User: The target is a DNA-binding GntR family transcriptional regulator from Actinomycetes, possibly one domain of it: MAQRSTAWGAYRQIADALRGRIAAGEFSPEQPFPAESALSAEYGVARNTVRRALSLLTEEGILTFASGRRRLAGGGEHGMPEHRRIARDLSAQITGGTLRPGQALPSESTLTTEYSVARGTVRHALASLEGAGLVEARRGKGWFVRNSRSDGDPPLA
The starting binder is an antibody Fv, numbered sequentially along each chain: VH: EVQLVESGGGLVQPGGSLRLSCAASGFTSRRSFTHWVRQAPGKGLEWVASIFWALGSTSYADSVKGRFTISADTSKNTAYLQMNSLRAEDTAVYYCARPAEDDDDDNLYFDYWGQGTLVTVSS VL: DIQMTQSPSSLSASVGDRVTITCRASQSIDSYLAWYQQKPGKAPKLLIYSASSLQSGVPSRFSGSRSGTDFTLTISSLQPEDFATYYCQQYYSPSSTFGQGTKVEIK

A model of the two together, with the target as the first chain:
């Protein structure tokens, strides 16, 4: 049975449309990408057409496949928003003592590489940790584990 | 029952304009392709234009580019062919055609055809 | 554009004859080739898609085949209702093109 496909097929056009919407920021990297059935209903096309479009985007590295769901590259593997997963990991390292009070965190560049995420996702995670009082930004020096009030601190005036 | 019905054909002078309609019924809400194919008297079939309903993307035969415009109205399940700057060689029966509704929108053969509408361009 | 060269332009045959019509594509089109039957005053009717797949409701005496860029429609035993004009169509590209047609006439 011959494989049905064309060089200018509907699925390539749907992939191009989704690529444009992704570039325009219509989808959160912190959420699963819309399901095949939802996109099929939105565009009024067959589910297999959407599947082929999403497979093309996945082969191009624009989407990743995690926990049976597609998501923008840099999203979490476990369906958790990436910034929350990073914040949890770093929070656990701080509370567990792997990252000590006053210690510098890895640079934003290093964290983007370690977690395979966009820099904005890393900044979001760090802002969350700052809001929780666990880290602080030092201008021109990066991010640091916030010092707890320790034995050596003098009383504040 | 699946049906395609063309309308809007008639006699028009060279340089004139005409708008054809292709009303579809019996299809699901599928937004695949609609095609226009024409046949001059005593001649073979010629593809004219196509529209992908999902995105509104269009393609045209070289013989009609710049003169014809295909469009679709999803609320009426109707495609249109606006024909401007008509010439004697545009005289033909115009068919609309659509692919089968299967699990793939890339089947671009013409499974469903209307009965055709005649366009005559003469002075 | 992909050119479809269809032959013969016409043929005469008797009921019961085996009839063969060919189309040649100007480039590879994989199996994206359809065959249509058209009777006078009627819209074309799809017979074969994907070079060799028989459309639902089409008699099994019709068959299609491919050898490289050469495509063949065969009617194994011609019937009175098969006297018509036949067209091939490539649908490899959005700019679809047809062969010029083959008229099958009663001998």
């Amino acid at each position: 049975m011959a494989q049905r496909s064309t060089a200018w097929g509907a699925y390539r056009q749907i992939a191009d449309a989704l690529r444009g919407r992704i570039a325009a920021g219509e989808f959160s990297p912190e959420q699963p990408f819309p399901a095949e059935s939802a996109l099929s209903a939105e565009y009024g096309v067959a589910r297999n057409t959407v599947r082929r479009a999403l497979s093309l985007l996945t082969e191009e590295g624009i989407l990743t496949f995690a926990s049976g769901r597609r998501r923008l590259a840099g999203g979490g593997e476990h369906g958790m928003p990436e910034h929350r997963r990073i914040a949890r990991d770093l929070s656990a390292q701080i509370t567990g003592g792997t990252l000590r009070p006053g210690q510098a965190l890895p640079s934003e560049s290093t964290l983007t590489t370690e977690y395979s995420v966009a820099r904005g996702t890393v900044r979001h995670a760090l802002a969350s940790l700052e809001g929780a009082g666990l880290v602080e930004a030092r201008r021109g020096k990066g991010w640091f584990v916030r010092n707890s009030r320790s034995d050596g601190d003098p009383p504040l005036a | 029952e699946v049906q395609l019905v063309e309308s809007g054909g008639g006699l028009v002078q060279p340089g004139g304009s005409l708008r054809l309609s292709c009303a579809a019924s019996g299809f699901t809400s599928r937004r695949s392709f609609t095609h226009w194919v024409r046949q001059a008297p005593g001649k073979g079939l010629e593809w004219v234009a196509s529209i992908f309903w999902a995105l509104g993307s269009t393609s045209y035969a070289d013989s009609v580019k710049g003169r014809f415009t295909i469009s679709a109205d999803t609320s009426k399940n109707t495609a249109y062919l606006q024909m401007n700057s008509l010439r004697a060689e545009d005289t033909a029966v115009y068919y609309c055609a659509r692919p089968a509704e299967d699990d793939d929108d890339d089947n671009l053969y013409f499974d469903y055809w209307g009965q055709g509408t005649l366009v005559t361009v003469s002075s | 554009d992909i050119q479809m060269t269809q032959s013969p332009s016409s043929l005469s045959a008797s009921v019961g004859d085996r009839v063969t019509i060919t189309c040649r594509a100007s480039q590879s089109i994989d199996s994206y080739l359809a065959w249509y039957q058209q009777k006078p005053g009627k819209a074309p009717k799809l017979l074969i898609y994907s070079a060799s797949s028989l459309q639902s409701g089409v008699p099994s005496r019709f068959s299609g085949s491919r050898s490289g860029t050469d495509f063949t429609l065969t009617i194994s035993s011609l019937q009175p209702e098969d006297f018509a004009t036949y067209y091939c169509q490539q649908y490899y590209s959005p700019s679809s093109t047809f062969g010029q047609g083959t008229k099958v006439e009663i001998k």
Where is the site?

Expert: It spans the target's N-terminal loop around Trp8, the helix carrying Ala10 to Ala17, and the region from Glu42 to Arg52. All structures and binding effects here are model predictions, and experiments might disagree.

User: What does heavy-chain S59Y do alongside light-chain Y32F and Y92K?

Expert: The design is predicted to bind better and becomes the template, the basis for further substitutions. Heavy-chain Tyr59 (CDR-H2) and light-chain Phe32 (CDR-L1) graze target Trp8 and Ala7 respectively, where their predecessors have no steady contact. In CDR-L3, Tyr92's packing on target Ala7 gives way to Lys92 brushing Ser5 and Trp8. Heavy-chain Ser57 loses its hydrogen bond to target Gln13. These contacts don't clearly explain the gain, and no single substitution can be credited.

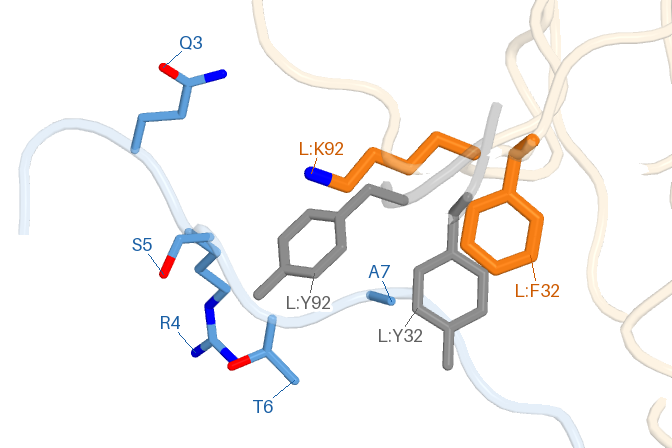
Light-chain Y32F and Y92K near target Gln3 to Ala7, with old side chains gray, new ones orange and target residues blue. These views use one predicted model apiece and draw its polar contacts as dashes; the description keeps to bonds found in a majority of the models.

User: And heavy-chain F33L, in CDR-H1?

Expert: Predicted affinity rises, making this the new template. Leucine packs against target Trp8 as phenylalanine does, and heavy-chain Asp104 gains a backbone hydrogen bond to target Thr49. The smaller hydrophobic side chain may let neighboring loops settle more comfortably.

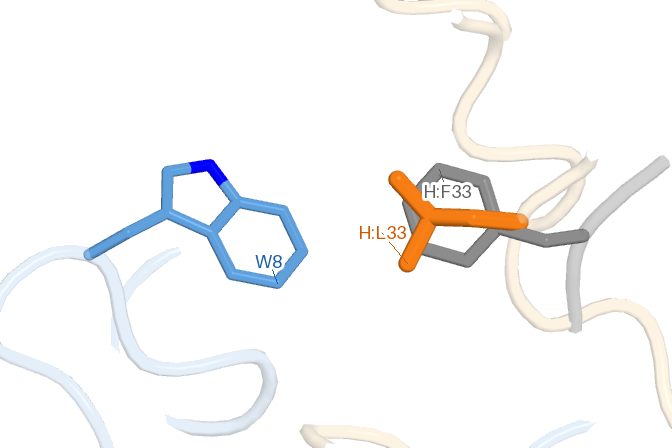
Heavy-chain F33L beside target Trp8.

User: What about heavy-chain R30L, in the same loop?

Expert: It is predicted to impair binding, so Arg30 stays. Arginine rests against target Ala46, whereas leucine finds no lasting contact, perhaps because it is too short.

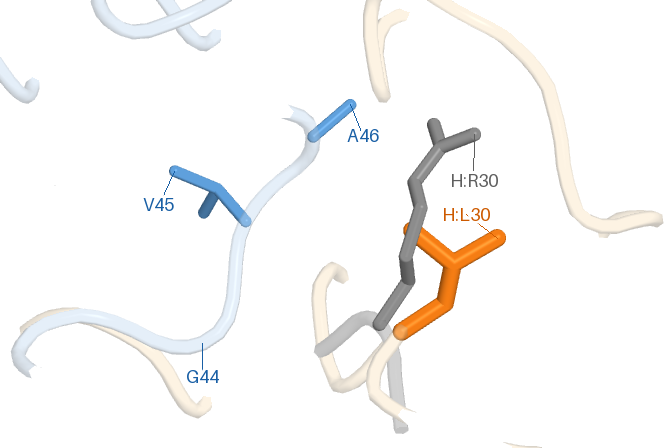
Heavy-chain R30L with target Gly44, Val45 and Ala46.

User: Suppose heavy-chain Y59L, D104T and D106I come together?

Expert: The predicted effect is strongly negative, and the design has no reliable placement. In the template, Tyr59 hydrogen-bonds to target Trp8. In CDR-H3, Asp104 forms a salt bridge with target Arg52, while Asp106 hydrogen-bonds to Thr6 and the backbone of Thr6 and Ala10. Removing so much polar chemistry plausibly hurts, though the individual costs are unknown.

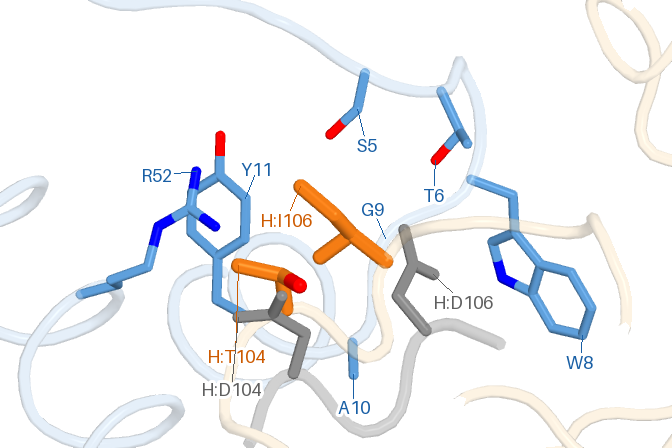
Heavy-chain D106I and D104T with target Thr6, Trp8, Ala10 and Arg52.

User: How does heavy-chain D103N fare?

Expert: The design is predicted to bind more weakly and is set aside. Either side chain at this CDR-H3 position only skims target Ala46, Asn48 and Thr49. Heavy-chain Asp106 gains a salt bridge to target Arg52, while heavy-chain Arg31 stops packing on target Gly44. Losing the charge may shift the fit, but the contacts give no clear cause.

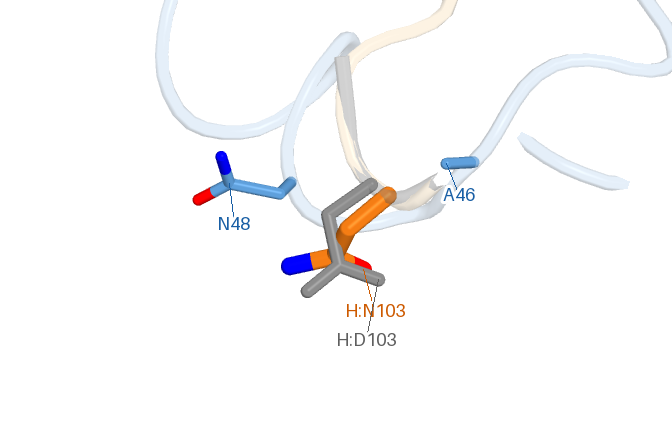
Heavy-chain D103N near target Ala46 and Asn48.

User: What happens with heavy-chain F52I?

Expert: Predicted affinity falls sharply, and the binder cannot be placed with confidence. The template's Phe52, in CDR-H2, lies against target Trp8, Ala10, Gln13 and Ile14. Isoleucine is also hydrophobic, but probably cannot cover that patch as a flat ring does.

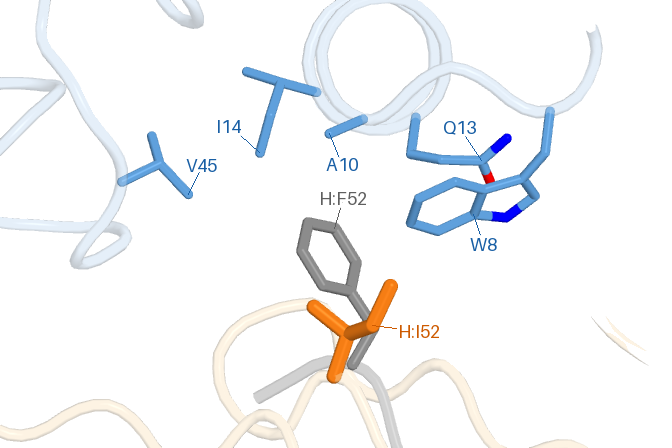
Heavy-chain F52I, overlaid on the template's pose, with target Trp8, Ala10, Gln13 and Ile14.

User: And heavy-chain D106S with light-chain Y91F and P94D?

Expert: This design is predicted to bind much worse. Ser106 keeps none of aspartate's hydrogen bonds or its packing on target Trp8 and Gly9. In CDR-L3, Phe91 loses tyrosine's faint contact with target Thr6, and Asp94 merely grazes Trp8, where proline sits snugly. Any of these losses could contribute.

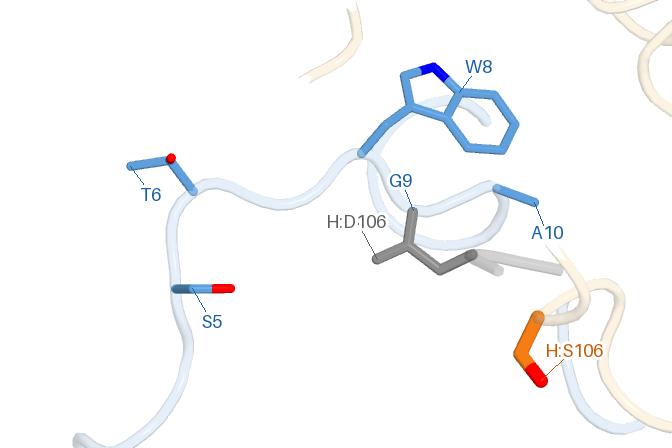
Heavy-chain D106S with target Thr6, Trp8, Gly9 and Ala10.

User: What does heavy-chain A54Y do?

Expert: It is predicted to impair binding severely, leaving no dependable pose. Ala54, in CDR-H2, nestles against target Tyr43, and there may be no room for a ring.

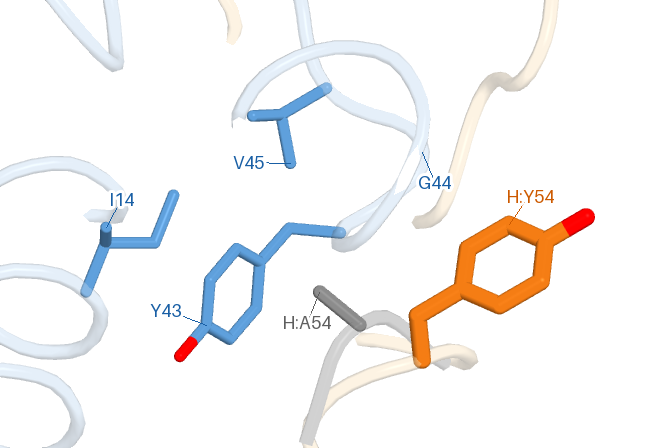
Heavy-chain A54Y with target Ile14, Tyr43, Gly44 and Val45.

User: How about heavy-chain A54I, D105L and L108Y?

Expert: Predicted affinity falls steeply, with the placement uncertain. In the template's CDR-H3, Asp105 packs on target Val45 and hydrogen-bonds to Thr49 and the Ala46 backbone, bonds a leucine side chain cannot make. Ile54 and Tyr108 add bulk where alanine and leucine meet target Tyr43 and Trp8, so crowding is also possible.

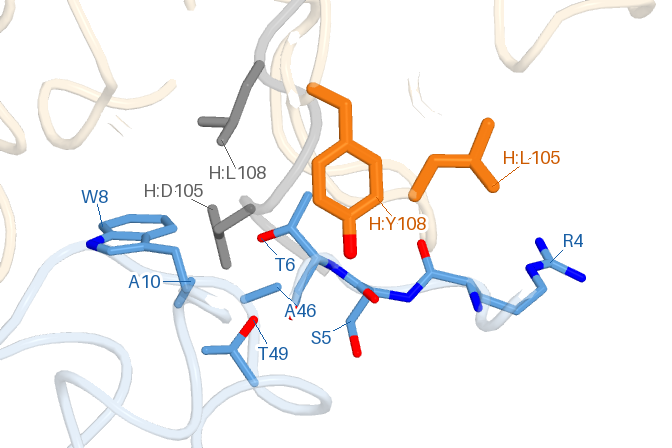
Heavy-chain L108Y and D105L, overlaid on the template's pose, with target Trp8, Ala46 and Thr49.

User: And heavy-chain L33F, A54P and L108R?

Expert: The predicted effect is strongly negative, and no trustworthy pose emerges. Both template leucines touch target Trp8. One reverts to the less favored phenylalanine and the other becomes charged, while proline may distort CDR-H2 beside target Tyr43. Their effects cannot be separated.

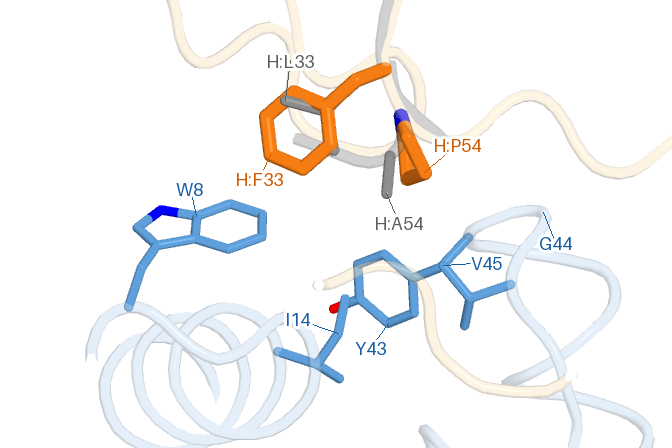
Heavy-chain A54P and L33F, overlaid on the template's pose, with target Trp8 and Tyr43.

User: What about heavy-chain D106W alone?

Expert: The design is predicted to bind far more weakly. Tryptophan only brushes target Ala10 and Arg52, losing aspartate's hydrogen bonds to Thr6 and Ala10. Backbone NH groups near the start of a helix often welcome a small carboxylate, which may explain the preference.

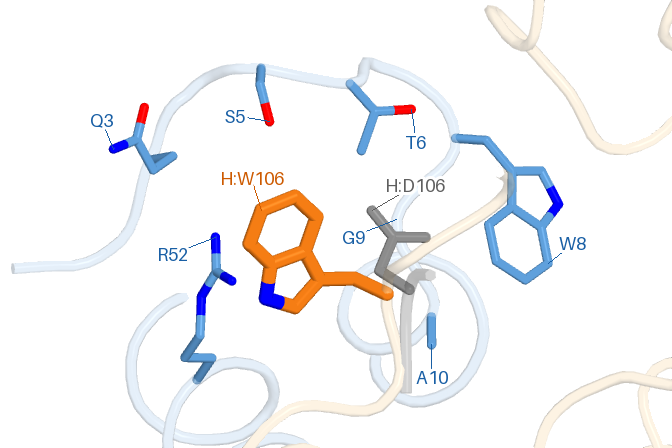
Heavy-chain D106W with target Thr6, Trp8, Gly9, Ala10 and Arg52.

User: And light-chain F32W?

Expert: Predicted binding is about unchanged, so the template keeps Phe32. Tryptophan extends the packing from target Thr6 to Ser5 and Ala7. Heavy-chain Asp105 also gains packing on target Ala46, and light-chain Tyr91 on Thr6. More contact evidently need not mean tighter predicted binding.

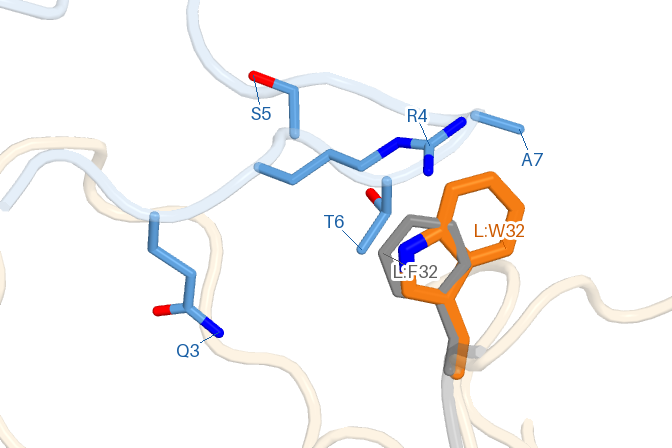
Light-chain F32W with target Ser5, Thr6 and Ala7.

User: What does heavy-chain L108G do?

Expert: Predicted affinity falls greatly. Glycine gives up leucine's contact with target Trp8, and heavy-chain Phe52 comes away from target Gln13, although light-chain Lys92 gains packing on target Ala7. Removing the side chain may leave a gap or loosen CDR-H3.

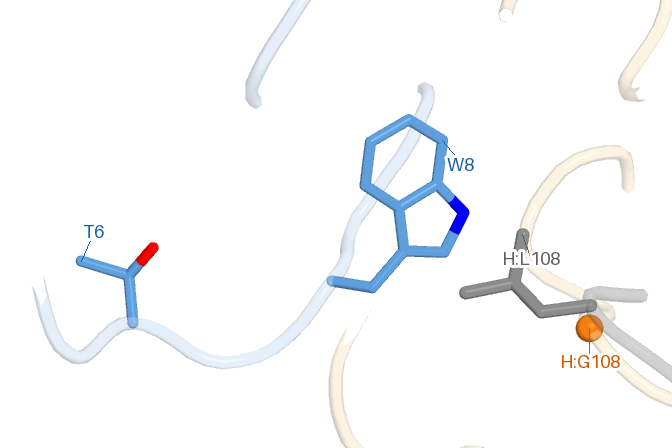
Heavy-chain L108G with target Thr6 and Trp8.

User: And heavy-chain L108K?

Expert: The predicted effect is roughly neutral, and Leu108 stays. Lysine also lacks steady contact with the target, but heavy-chain Asn107 now packs on target Trp8, and light-chain Phe32 and Lys92 on target Ala7. Neighbors may compensate, and lysine's long chain may support the loop as glycine cannot.

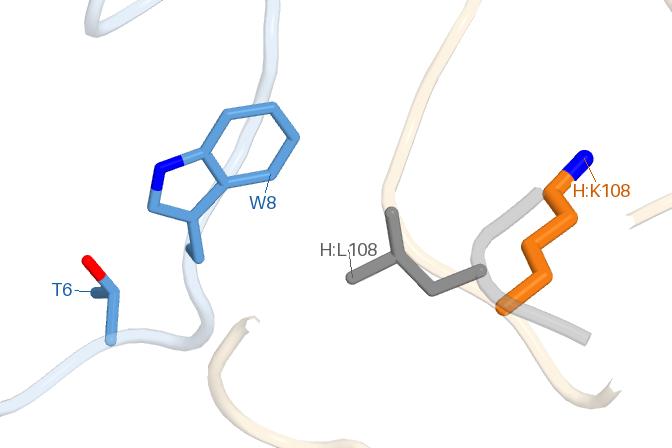
Heavy-chain L108K with target Thr6 and Trp8.

User: How does light-chain S31N fare?

Expert: Predicted affinity holds about level, and the template stands. Neither polar side chain at this CDR-L1 position engages the target consistently.

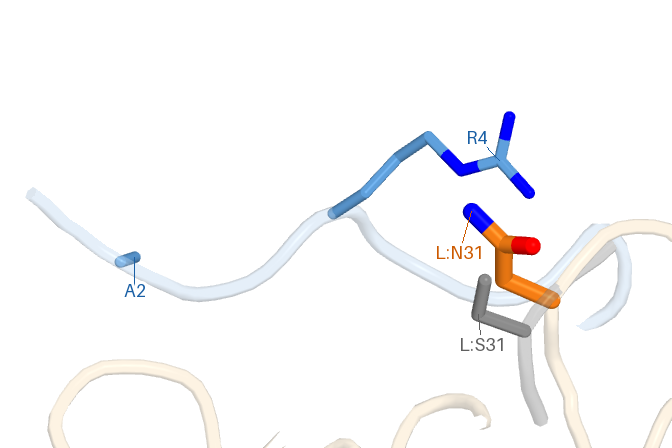
Light-chain S31N near target Ala2 and Arg4.

User: What about heavy-chain L55Y, D103E and D105E?

Expert: The design is predicted to bind far worse, without a convincing pose. The template's Leu55, in CDR-H2, fits against target Gln13, Ile14, Ala17 and Tyr43, where tyrosine may be too large. The glutamates preserve charge, but extra length could misalign the hydrogen bonds Asp105 makes. None is tested alone.

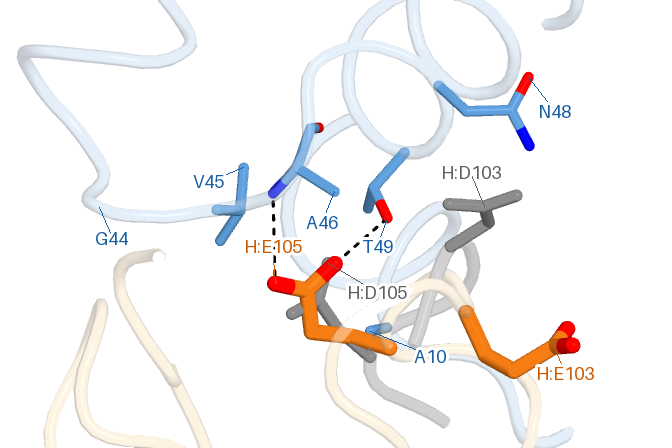
Heavy-chain D105E and D103E with target Val45, Ala46, Asn48 and Thr49.

User: And heavy-chain R31S and D106L with light-chain F32M?

Expert: They are predicted to impair binding heavily, leaving the placement unresolved. In the template, Arg31 of CDR-H1 packs on target Gly44 and shares a backbone hydrogen bond with it, while Phe32 rests on target Thr6. Leu106 lacks aspartate's hydrogen-bonding groups, a plausible cause, though the other substitutions may contribute.

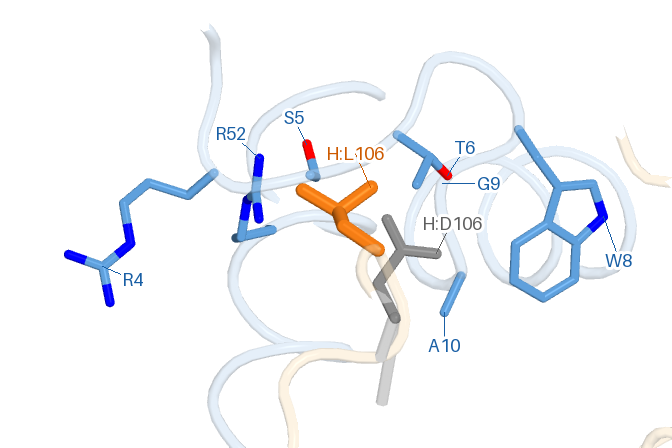
Heavy-chain D106L, overlaid on the template's pose, with target Thr6, Trp8, Gly9 and Ala10.

User: Which design comes out best overall?

Expert: The template with heavy-chain F33L and S59Y and light-chain Y32F and Y92K: VH: EVQLVESGGGLVQPGGSLRLSCAASGFTSRRSLTHWVRQAPGKGLEWVASIFWALGSTYYADSVKGRFTISADTSKNTAYLQMNSLRAEDTAVYYCARPAEDDDDDNLYFDYWGQGTLVTVSS VL: DIQMTQSPSSLSASVGDRVTITCRASQSIDSFLAWYQQKPGKAPKLLIYSASSLQSGVPSRFSGSRSGTDFTLTISSLQPEDFATYYCQQYKSPSSTFGQGTKVEIK
It is predicted to bind much more tightly than the start, with moderate confidence in the interface.

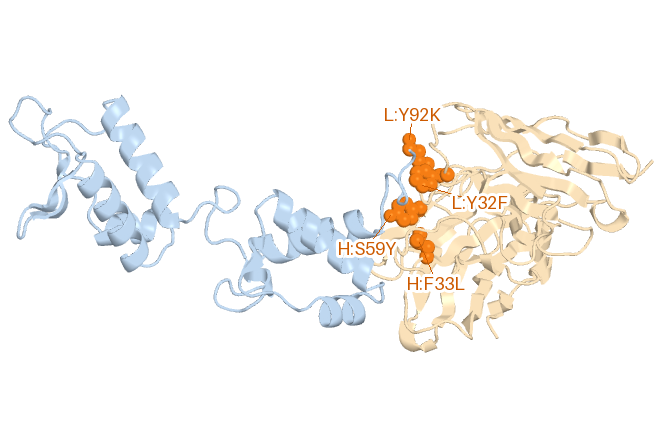
The final complex, target pale blue and binder pale orange, with side chains that differ from the start as orange spheres.

User: What does this target want from a binder?

Expert: The predictions favor close-fitting hydrophobic side chains beside a cluster of aspartates. On the heavy chain, that means aromatic Phe52 against target Trp8 to Ile14, small Ala54 and aliphatic Leu55 by target Tyr43, and Leu33 at target Trp8. Heavy-chain Arg30 and Arg31 meet target Ala46 and Gly44.

In CDR-H3, Asp104 pairs with target Arg52, Asp105 bonds to Ala46 and Thr49, and Asp106 to Thr6 and Ala10. Support is strongest for Asp106, since the other two are changed only in combinations. Light-chain positions 31 and 32 tolerate similar residues.

On the heavy chain, the predictions argue against bulk at 54 or 106, losing the ring at 52, leucine at 30, neutralizing Asp103 and glycine at 108.